Reading a Nanobody Interface, Edit by Edit

A phenylalanine sits among leucines and acidic side chains on a helical face of our target, an IDEAL domain-containing protein from Bacillaceae. The binder is a 113-residue nanobody. The structures and outcomes described here are all computed, and none has been measured.

Target sequence: MREKKSYTEIMKSHGKDQKLLHDATMIDVYIQMVIDSAIYDRKKELLLQKIDAALDCRNNELFMNLSQEYNNLLKLSS

Starting nanobody: QVQLQESGGGLVQAGGSLRLSCAASGNIRSFDAMGWYRQAPGKEREFVAAIGRRGGTLYADSVKGRFTISRDNAKNTVYLQMNSLKPEDTAVYYCASFRNGYWGQGTQVTVSS

Co-folded model of the target and the binder:
């Protein structure tokens, strides 16, 4: 069962918790933006490595397909 | 960011030669795959040639044996040597960095018959 001081402490904590929740929400948004950026950068780097490998092997079909995939990835960078 | 500047275009008679340059500048960590594309009026942009970080090359069938892509990493520059030019090669030629997806402003190549 909840204690009486718990209600009063909850109201004071709620005010502080609302600021902390707001700060945590802003931090969560920022963290998600960083994660999304890192995933995007990783996909870019992998495709660039595959494009280089296709050029090393002089594989035209693979190069053209990877280049299309890479261009599509750049268009999704929002 | 990497910035690209094409140069070397112009007017040339059929059978002639031109050498295009693409100077890359800006925050360059490693010189990635680069390419040349071209666009004639009323047509879609088409692939011409590409060169990889380790020097591997590919060419469109329409230019094989006539065009040579090369790079000078010390100058951060990619070249397109165009020989045996045909009127069909008339287009704006764009240099592209695969990493950044940036195109230069293009350089006009006009081949008269």
């Amino acid at each position: 069962m909840r204690e009486k001081k718990s209600y009063t402490e909850i109201m004071k904590s709620h005010g502080k918790d609302q600021k902390l929740l707001h700060d945590a929400t802003m931090i969560d948004v920022y963290i998600q933006m960083v994660i999304d950026s890192a995933i995007y950068d990783r996909k870019k780097e992998l495709l660039l490595q595959k494009i280089d490998a296709a050029l090393d092997c002089r594989n035209n079909e693979l190069f053209m397909n990877l280049s299309q995939e890479y261009n599509n990835l750049l268009k999704l960078s929002s | 960011q990497v910035q690209l500047q094409e140069s070397g275009g112009g007017l040339v008679q059929a059978g002639g030669s031109l050498r295009l340059s693409c100077a890359a500048s800006g925050n360059i960590r490693s010189f990635d795959a680069m390419g040349w594309y071209r666009q004639a009026p009323g047509k879609e942009r088409e692939f011409v040639a590409a060169i990889g970080r380790r020097g591997g090359t590919l060419y469109a069938d329409s230019v094989k044996g006539r065009f040579t892509i090369s790079r000078d990493n010390a100058k951060n520059t990619v070249y397109l040597q165009m020989n045996s030019l045909k009127p069909e090669d008339t287009a704006v030629y764009y240099c592209a960095s695969f990493r950044n997806g940036y195109w230069g402003q293009g350089t006009q190549v006009t081949v008269s018959s």

Residues are numbered sequentially along each chain, without an antibody numbering scheme. At the start, the nanobody's framework Phe47, CDR2 Ala50 and Leu58, and CDR3 Phe98 surround that phenylalanine, target Phe63. Its Arg54 and Arg99 form salt bridges with target Asp56 and Glu45, respectively. Every edit is made in the nanobody, on the running best, which begins as the starting design.

1. Which word fits the predicted binding of the Gly56→Tyr mutant, stronger or weaker? Weaker. This CDR2 glycine only grazes target Leu55 and Asp56, and with tyrosine there the nanobody has no reliable placement on the target. Glycine allows backbone shapes that other residues resist, and the loop may need one of them.

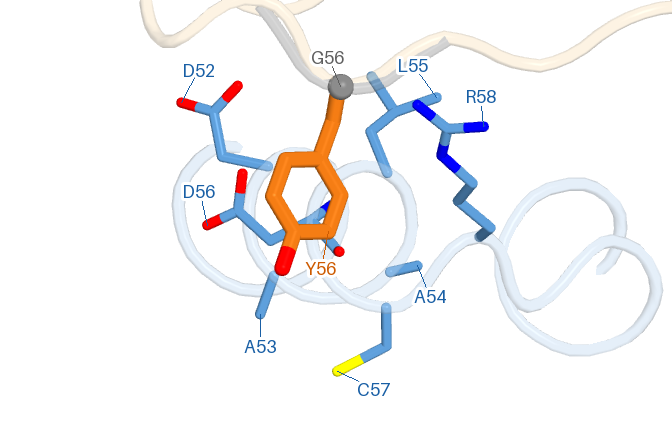
Gly56→Tyr laid onto the earlier design's pose near target Leu55 and Asp56, with the old side chain gray, the new one orange and target residues blue. The close-ups each come from a single predicted structure, whose polar contacts are dashed; only those that persist from model to model count as bonds in the text.

2. Is the nanobody predicted to be a worse binder after Gly56→Asn + Phe98→Asn + Gly101→Ala? Yes, it is worse. In CDR3, Phe98 rests against target Phe63 and makes a backbone hydrogen bond to target Tyr70, while Gly101 brushes target Leu74. The mutant's position is uncertain. Asparagine is a poor substitute for a nonpolar ring, but Gly56 changes too, so no single edit can be blamed.

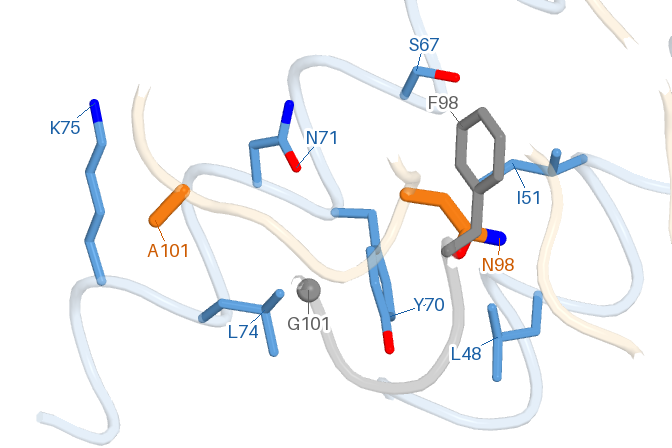
Phe98→Asn and Gly101→Ala, with target Ile51, Tyr70 and Leu74.

3. Before you order Gly56→Pro, should you expect it to hurt binding? Yes, predicted binding suffers. The glycine's light contact with target Leu55 and Asp56 gives way to an unresolved arrangement. Proline restricts the backbone and lacks an amide hydrogen, which could disturb a loop that relies on glycine's freedom.

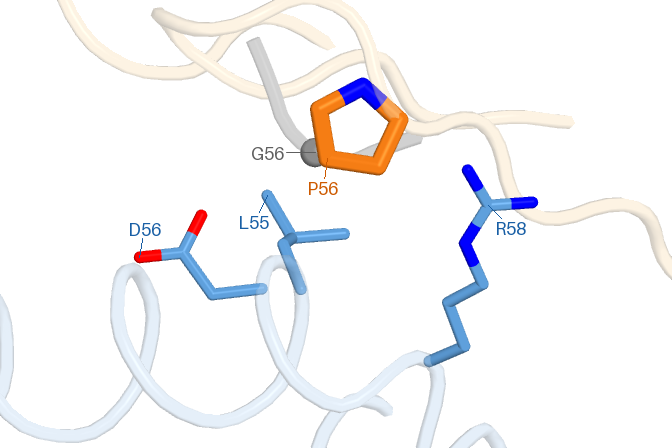
Gly56→Pro beside target Leu55, Asp56 and Arg58.

4. Relative to the running best, is Phe98→Ile modelled as a tighter or a looser binder? Tighter. Isoleucine keeps the contact with target Phe63 and adds one with target Ile51, although the backbone hydrogen bond to target Tyr70 disappears. A compact, branched side chain may fit this nonpolar patch better than a flat ring. This mutant becomes the running best.

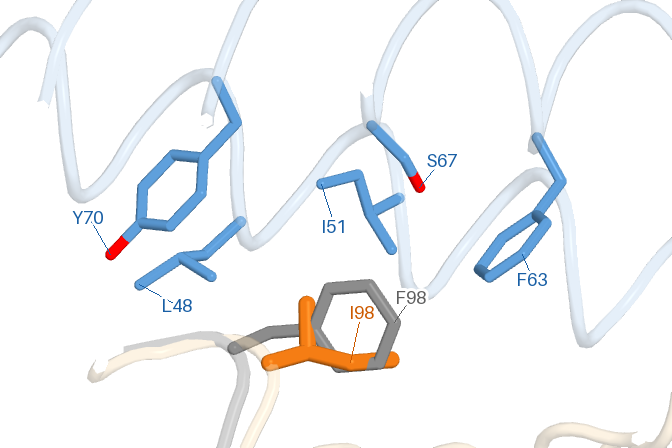
Phe98→Ile among target Ile51, Phe63 and Tyr70.

5. Would Ala33→His + Gly56→Ser + Ile98→Phe bind more weakly than the running best, or more strongly? Much more weakly, by prediction. Ala33, in CDR1, lies just within reach of target Asp52 and Leu55, and Ile98 nestles against target Ile51 and Phe63. No dependable complex emerges afterward. Restoring phenylalanine undoes a favorable edit, but the other two edits may also contribute.

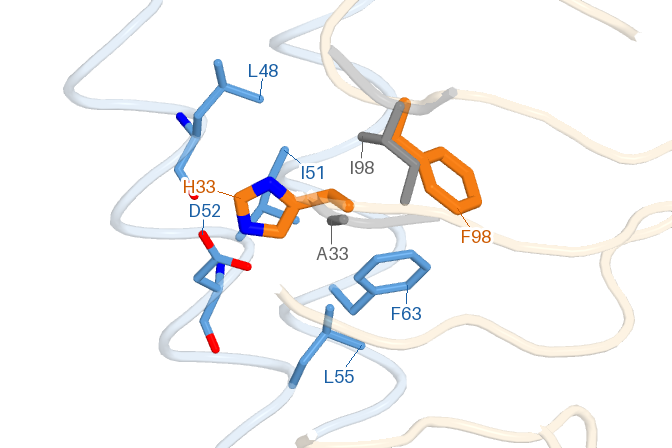
Ile98→Phe and Ala33→His laid onto the earlier design's pose, near target Ile51, Asp52, Leu55 and Phe63.

6. Stronger or weaker: how is Arg29→Trp expected to bind? Weaker. In the running best, this CDR1 arginine forms a salt bridge with target Glu45, whereas tryptophan finds no lasting partner. The lost charge pair is one possible cause, and the difficulty of accommodating a bulky ring is another.

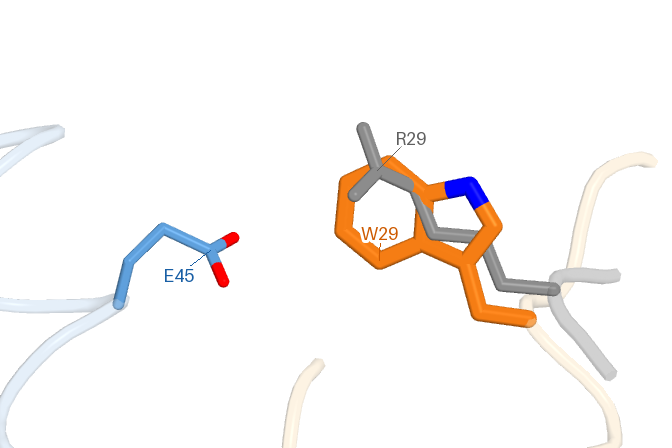
Arg29→Trp with target Glu45.

7. Does Arg29→Lys make a worse binder in the predictions? No, it binds about the same, and the running best keeps arginine. Lysine also loses the salt bridge with target Glu45 and makes no stable contact, so that bridge alone cannot explain the tryptophan result. A flexible, positive side chain may be enough here.

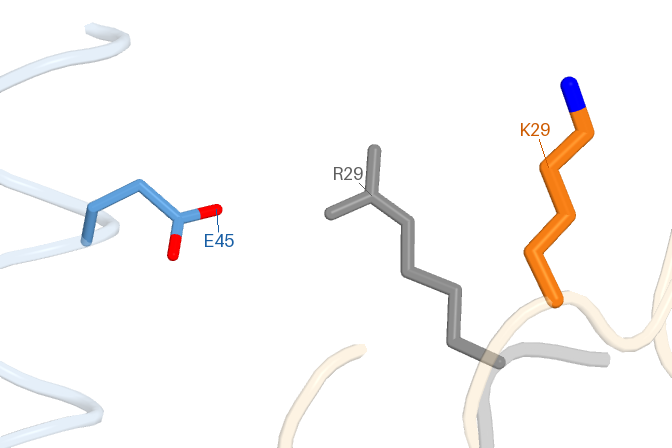
Arg29→Lys with target Glu45.

8. Would you expect Ala33→Arg + Ile98→Met + Arg99→Ala to hurt binding? Yes, and the predicted loss is large. Arg99, in CDR3, pairs with target Glu45, lies against target Leu48 and hydrogen-bonds through its backbone to target Tyr70. The mutant cannot be placed with confidence. Alanine removes both charge and reach, but the edits facing target Asp52 and Phe63 leave the cause open.

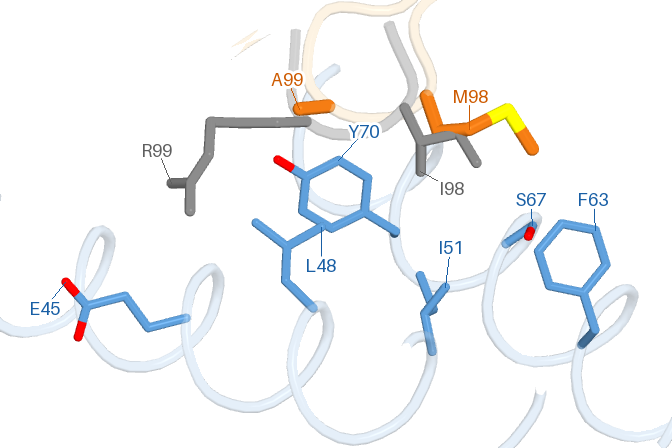
Arg99→Ala and Ile98→Met, with target Glu45, Leu48, Ile51, Phe63 and Tyr70.

9. Does Ile51→Leu give a tighter or a looser modelled complex than the running best? Looser. The nanobody's Ile51, in CDR2, hardly meets target Leu55, yet leucine leaves the binding arrangement unclear. The contacts do not explain this; isoleucine's branching may help support the loop from within.

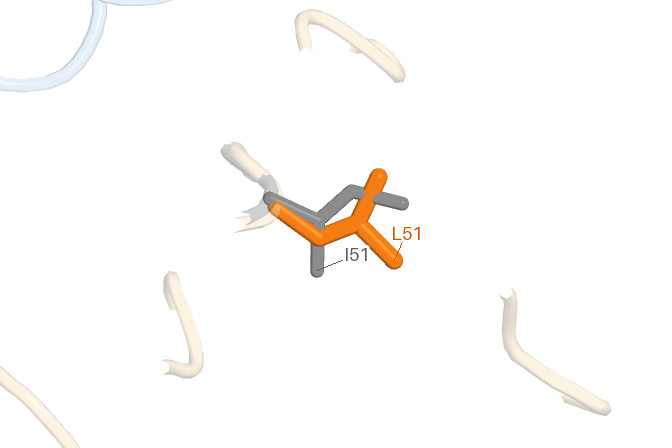
Ile51→Leu in the nanobody, with no target residue close enough to be drawn.

10. Would Arg99→Phe bind more weakly or more strongly? Far more weakly, the prediction says. Arginine's contacts with target Glu45, Leu48 and Tyr70 give way to no trustworthy placement. Phenylalanine could lie against leucine but cannot pair with glutamate, which suggests that this position needs a positive tip on a long stem.

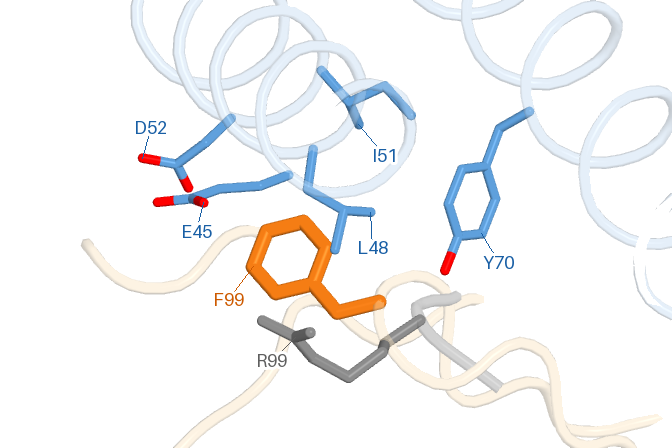
Arg99→Phe near target Glu45, Leu48 and Tyr70.

11. Choose a word for the predicted binding of Gly56→Ala: stronger or weaker? Weaker, by a wide margin. Adding just a methyl group beside target Leu55 and Asp56 leaves the complex ill-defined. Every mutant that replaces this glycine fares worse, whatever the new residue's size, which points to backbone geometry more than bulk.

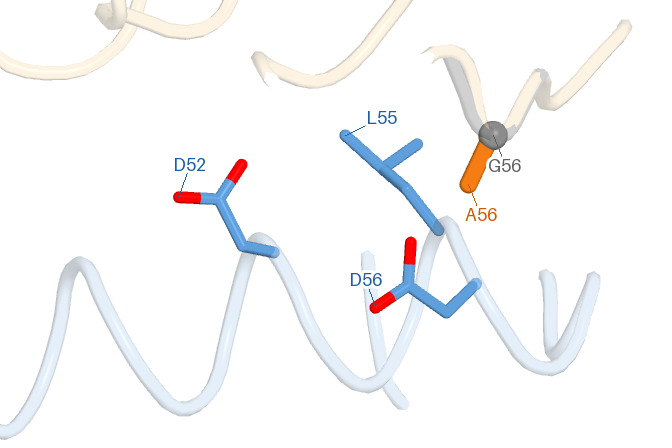
Gly56→Ala laid onto the earlier design's pose, near target Asp52, Leu55 and Asp56.

12. Is the nanobody expected to bind worse after Ala33→Lys? Yes, much worse. Alanine only skims target Asp52 and Leu55, and lysine yields no credible pose despite the nearby acid. Its charge may be costly to bury beside the leucine, so an opposite charge close by does not guarantee a salt bridge.

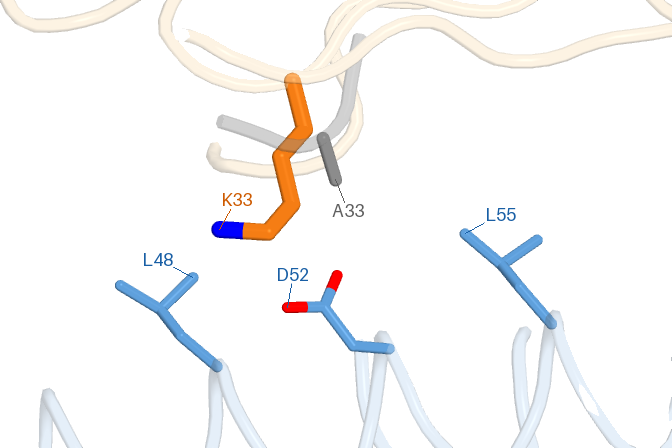
Ala33→Lys near target Leu48, Asp52 and Leu55.

13. If Gly52→Arg + Tyr59→Lys + Gly101→Tyr goes on your order sheet, should you expect binding to suffer? Yes, severely, according to the prediction. In CDR2, Gly52 grazes target Asp52 and Leu55, and Tyr59 makes a backbone hydrogen bond to target Asn60; Gly101 sits by target Leu74. The mutant has no settled position. Large side chains replacing both glycines could crowd the interface, though no edit is tested alone.

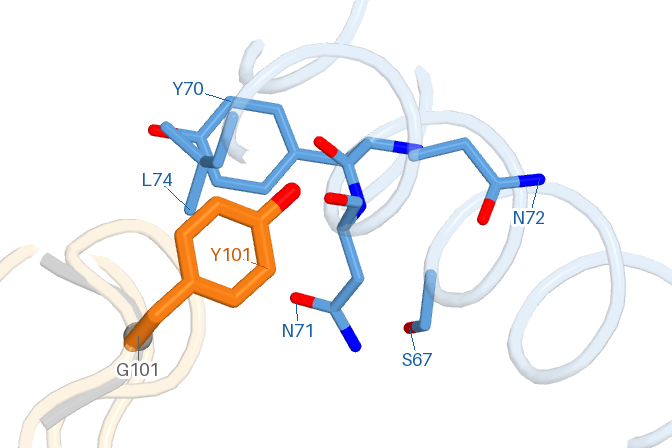
Gly101→Tyr laid onto the earlier design's pose, near target Tyr70, Asn71 and Leu74.

14. Compared with the running best, is Ala50→Gly + Arg53→Lys + Gly101→Asp predicted to hold tighter or looser? Far looser. Ala50 touches target Phe63, and Arg53, also in CDR2, engages target Asp52 through packing, a salt bridge and a backbone hydrogen bond. How the mutant sits is unresolved. Removing a methyl group, reshaping a positive tip or placing an acid near target Leu74 could each be responsible.

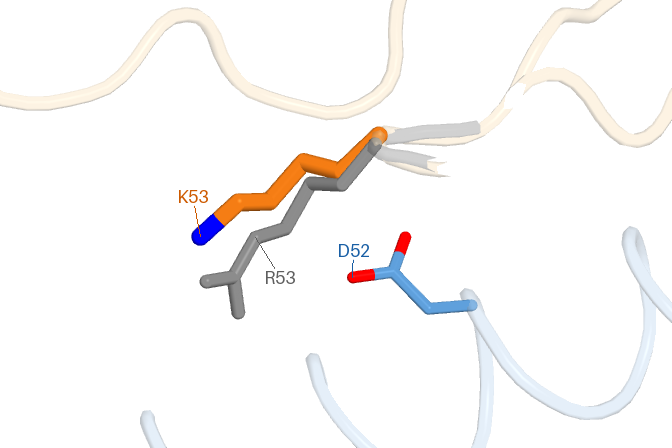
Arg53→Lys with target Asp52.

15. Would Leu58→Val be expected to bind more weakly or more strongly? More strongly. Valine keeps leucine's contacts with target Leu55, Arg58, Asn60 and Phe63, giving up the one with target Asn59. The neighboring nanobody Thr57 gains a hydrogen bond to target Arg58, so the shorter side chain may let CDR2 settle more snugly. This mutant is now the running best.

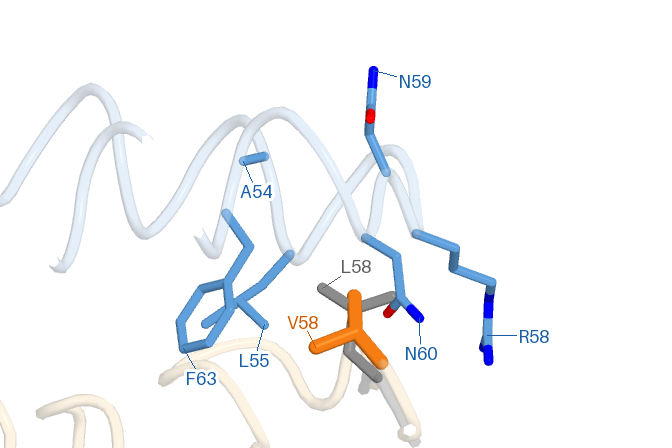
Leu58→Val among target Leu55, Arg58, Asn59, Asn60 and Phe63.

16. Which describes the computed binding of Ala33→Gln + Gly52→Asn + Thr57→Ala, stronger or weaker? Stronger, and these edits are carried forward. Where alanine and glycine only grazed target Asp52 and Leu55, Gln33 and Asn52 both lean on that leucine. Gln33 hydrogen-bonds to target Asp52, and Asn52 to target Asp56 and the backbone of target Asp52. Ala57 exchanges threonine's bond to target Arg58 for a backbone-to-backbone bond with target Leu55. Elsewhere, Arg29 bridges to target Glu45 again, Val58 reaches target Asn59, and Arg53 loses its salt bridge with target Asp52. Neutral amides seem to suit this boundary between acidic and nonpolar surface, but the gain belongs to the three edits together.

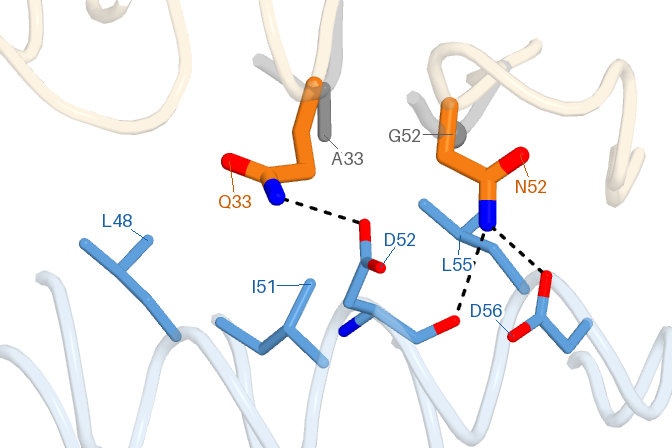
Gly52→Asn and Ala33→Gln, with target Asp52, Leu55 and Asp56.

The best design overall combines Ala33→Gln + Gly52→Asn + Thr57→Ala + Leu58→Val + Phe98→Ile. It is predicted to bind far better than the starting nanobody, with moderate confidence in the modelled interface.

Final nanobody: QVQLQESGGGLVQAGGSLRLSCAASGNIRSFDQMGWYRQAPGKEREFVAAINRRGGAVYADSVKGRFTISRDNAKNTVYLQMNSLKPEDTAVYYCASIRNGYWGQGTQVTVSS

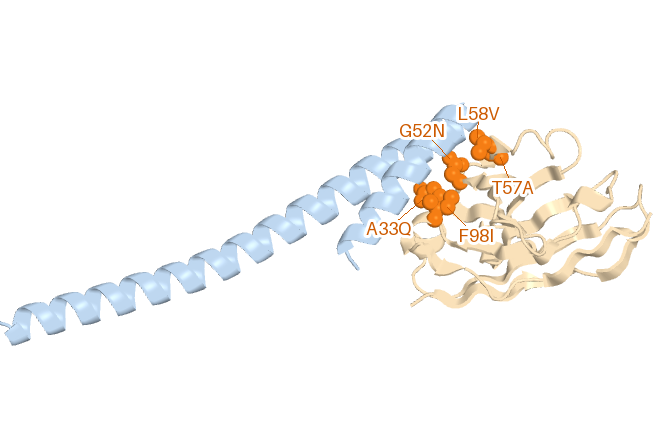
The whole final complex, with the target pale blue, the nanobody pale orange and side chains that differ from the start as orange spheres.

What does this target want from a binder? Around target Phe63, the predictions favor nonpolar cover from the nanobody's Phe47, Ala50, Val58 and Ile98, with compact, branched side chains at 58 and 98. Beside target Leu55, they favor the neutral amides Gln33 and Asn52, as a set with Ala57. Arginines meet the target's acids: Arg54 pairs with target Asp52 and Asp56, while Arg99 pairs with target Glu45 and covers target Leu48. Nanobody position 29 accepts arginine or lysine about equally.

The predictions argue against lysine at nanobody position 33, tryptophan at 29 and phenylalanine at 99, and histidine or arginine at 33 appears only in combinations that fare badly. They also favor keeping the nanobody's Gly56 and Ile51, which scarcely touch the target but may hold CDR2 in the shape it needs.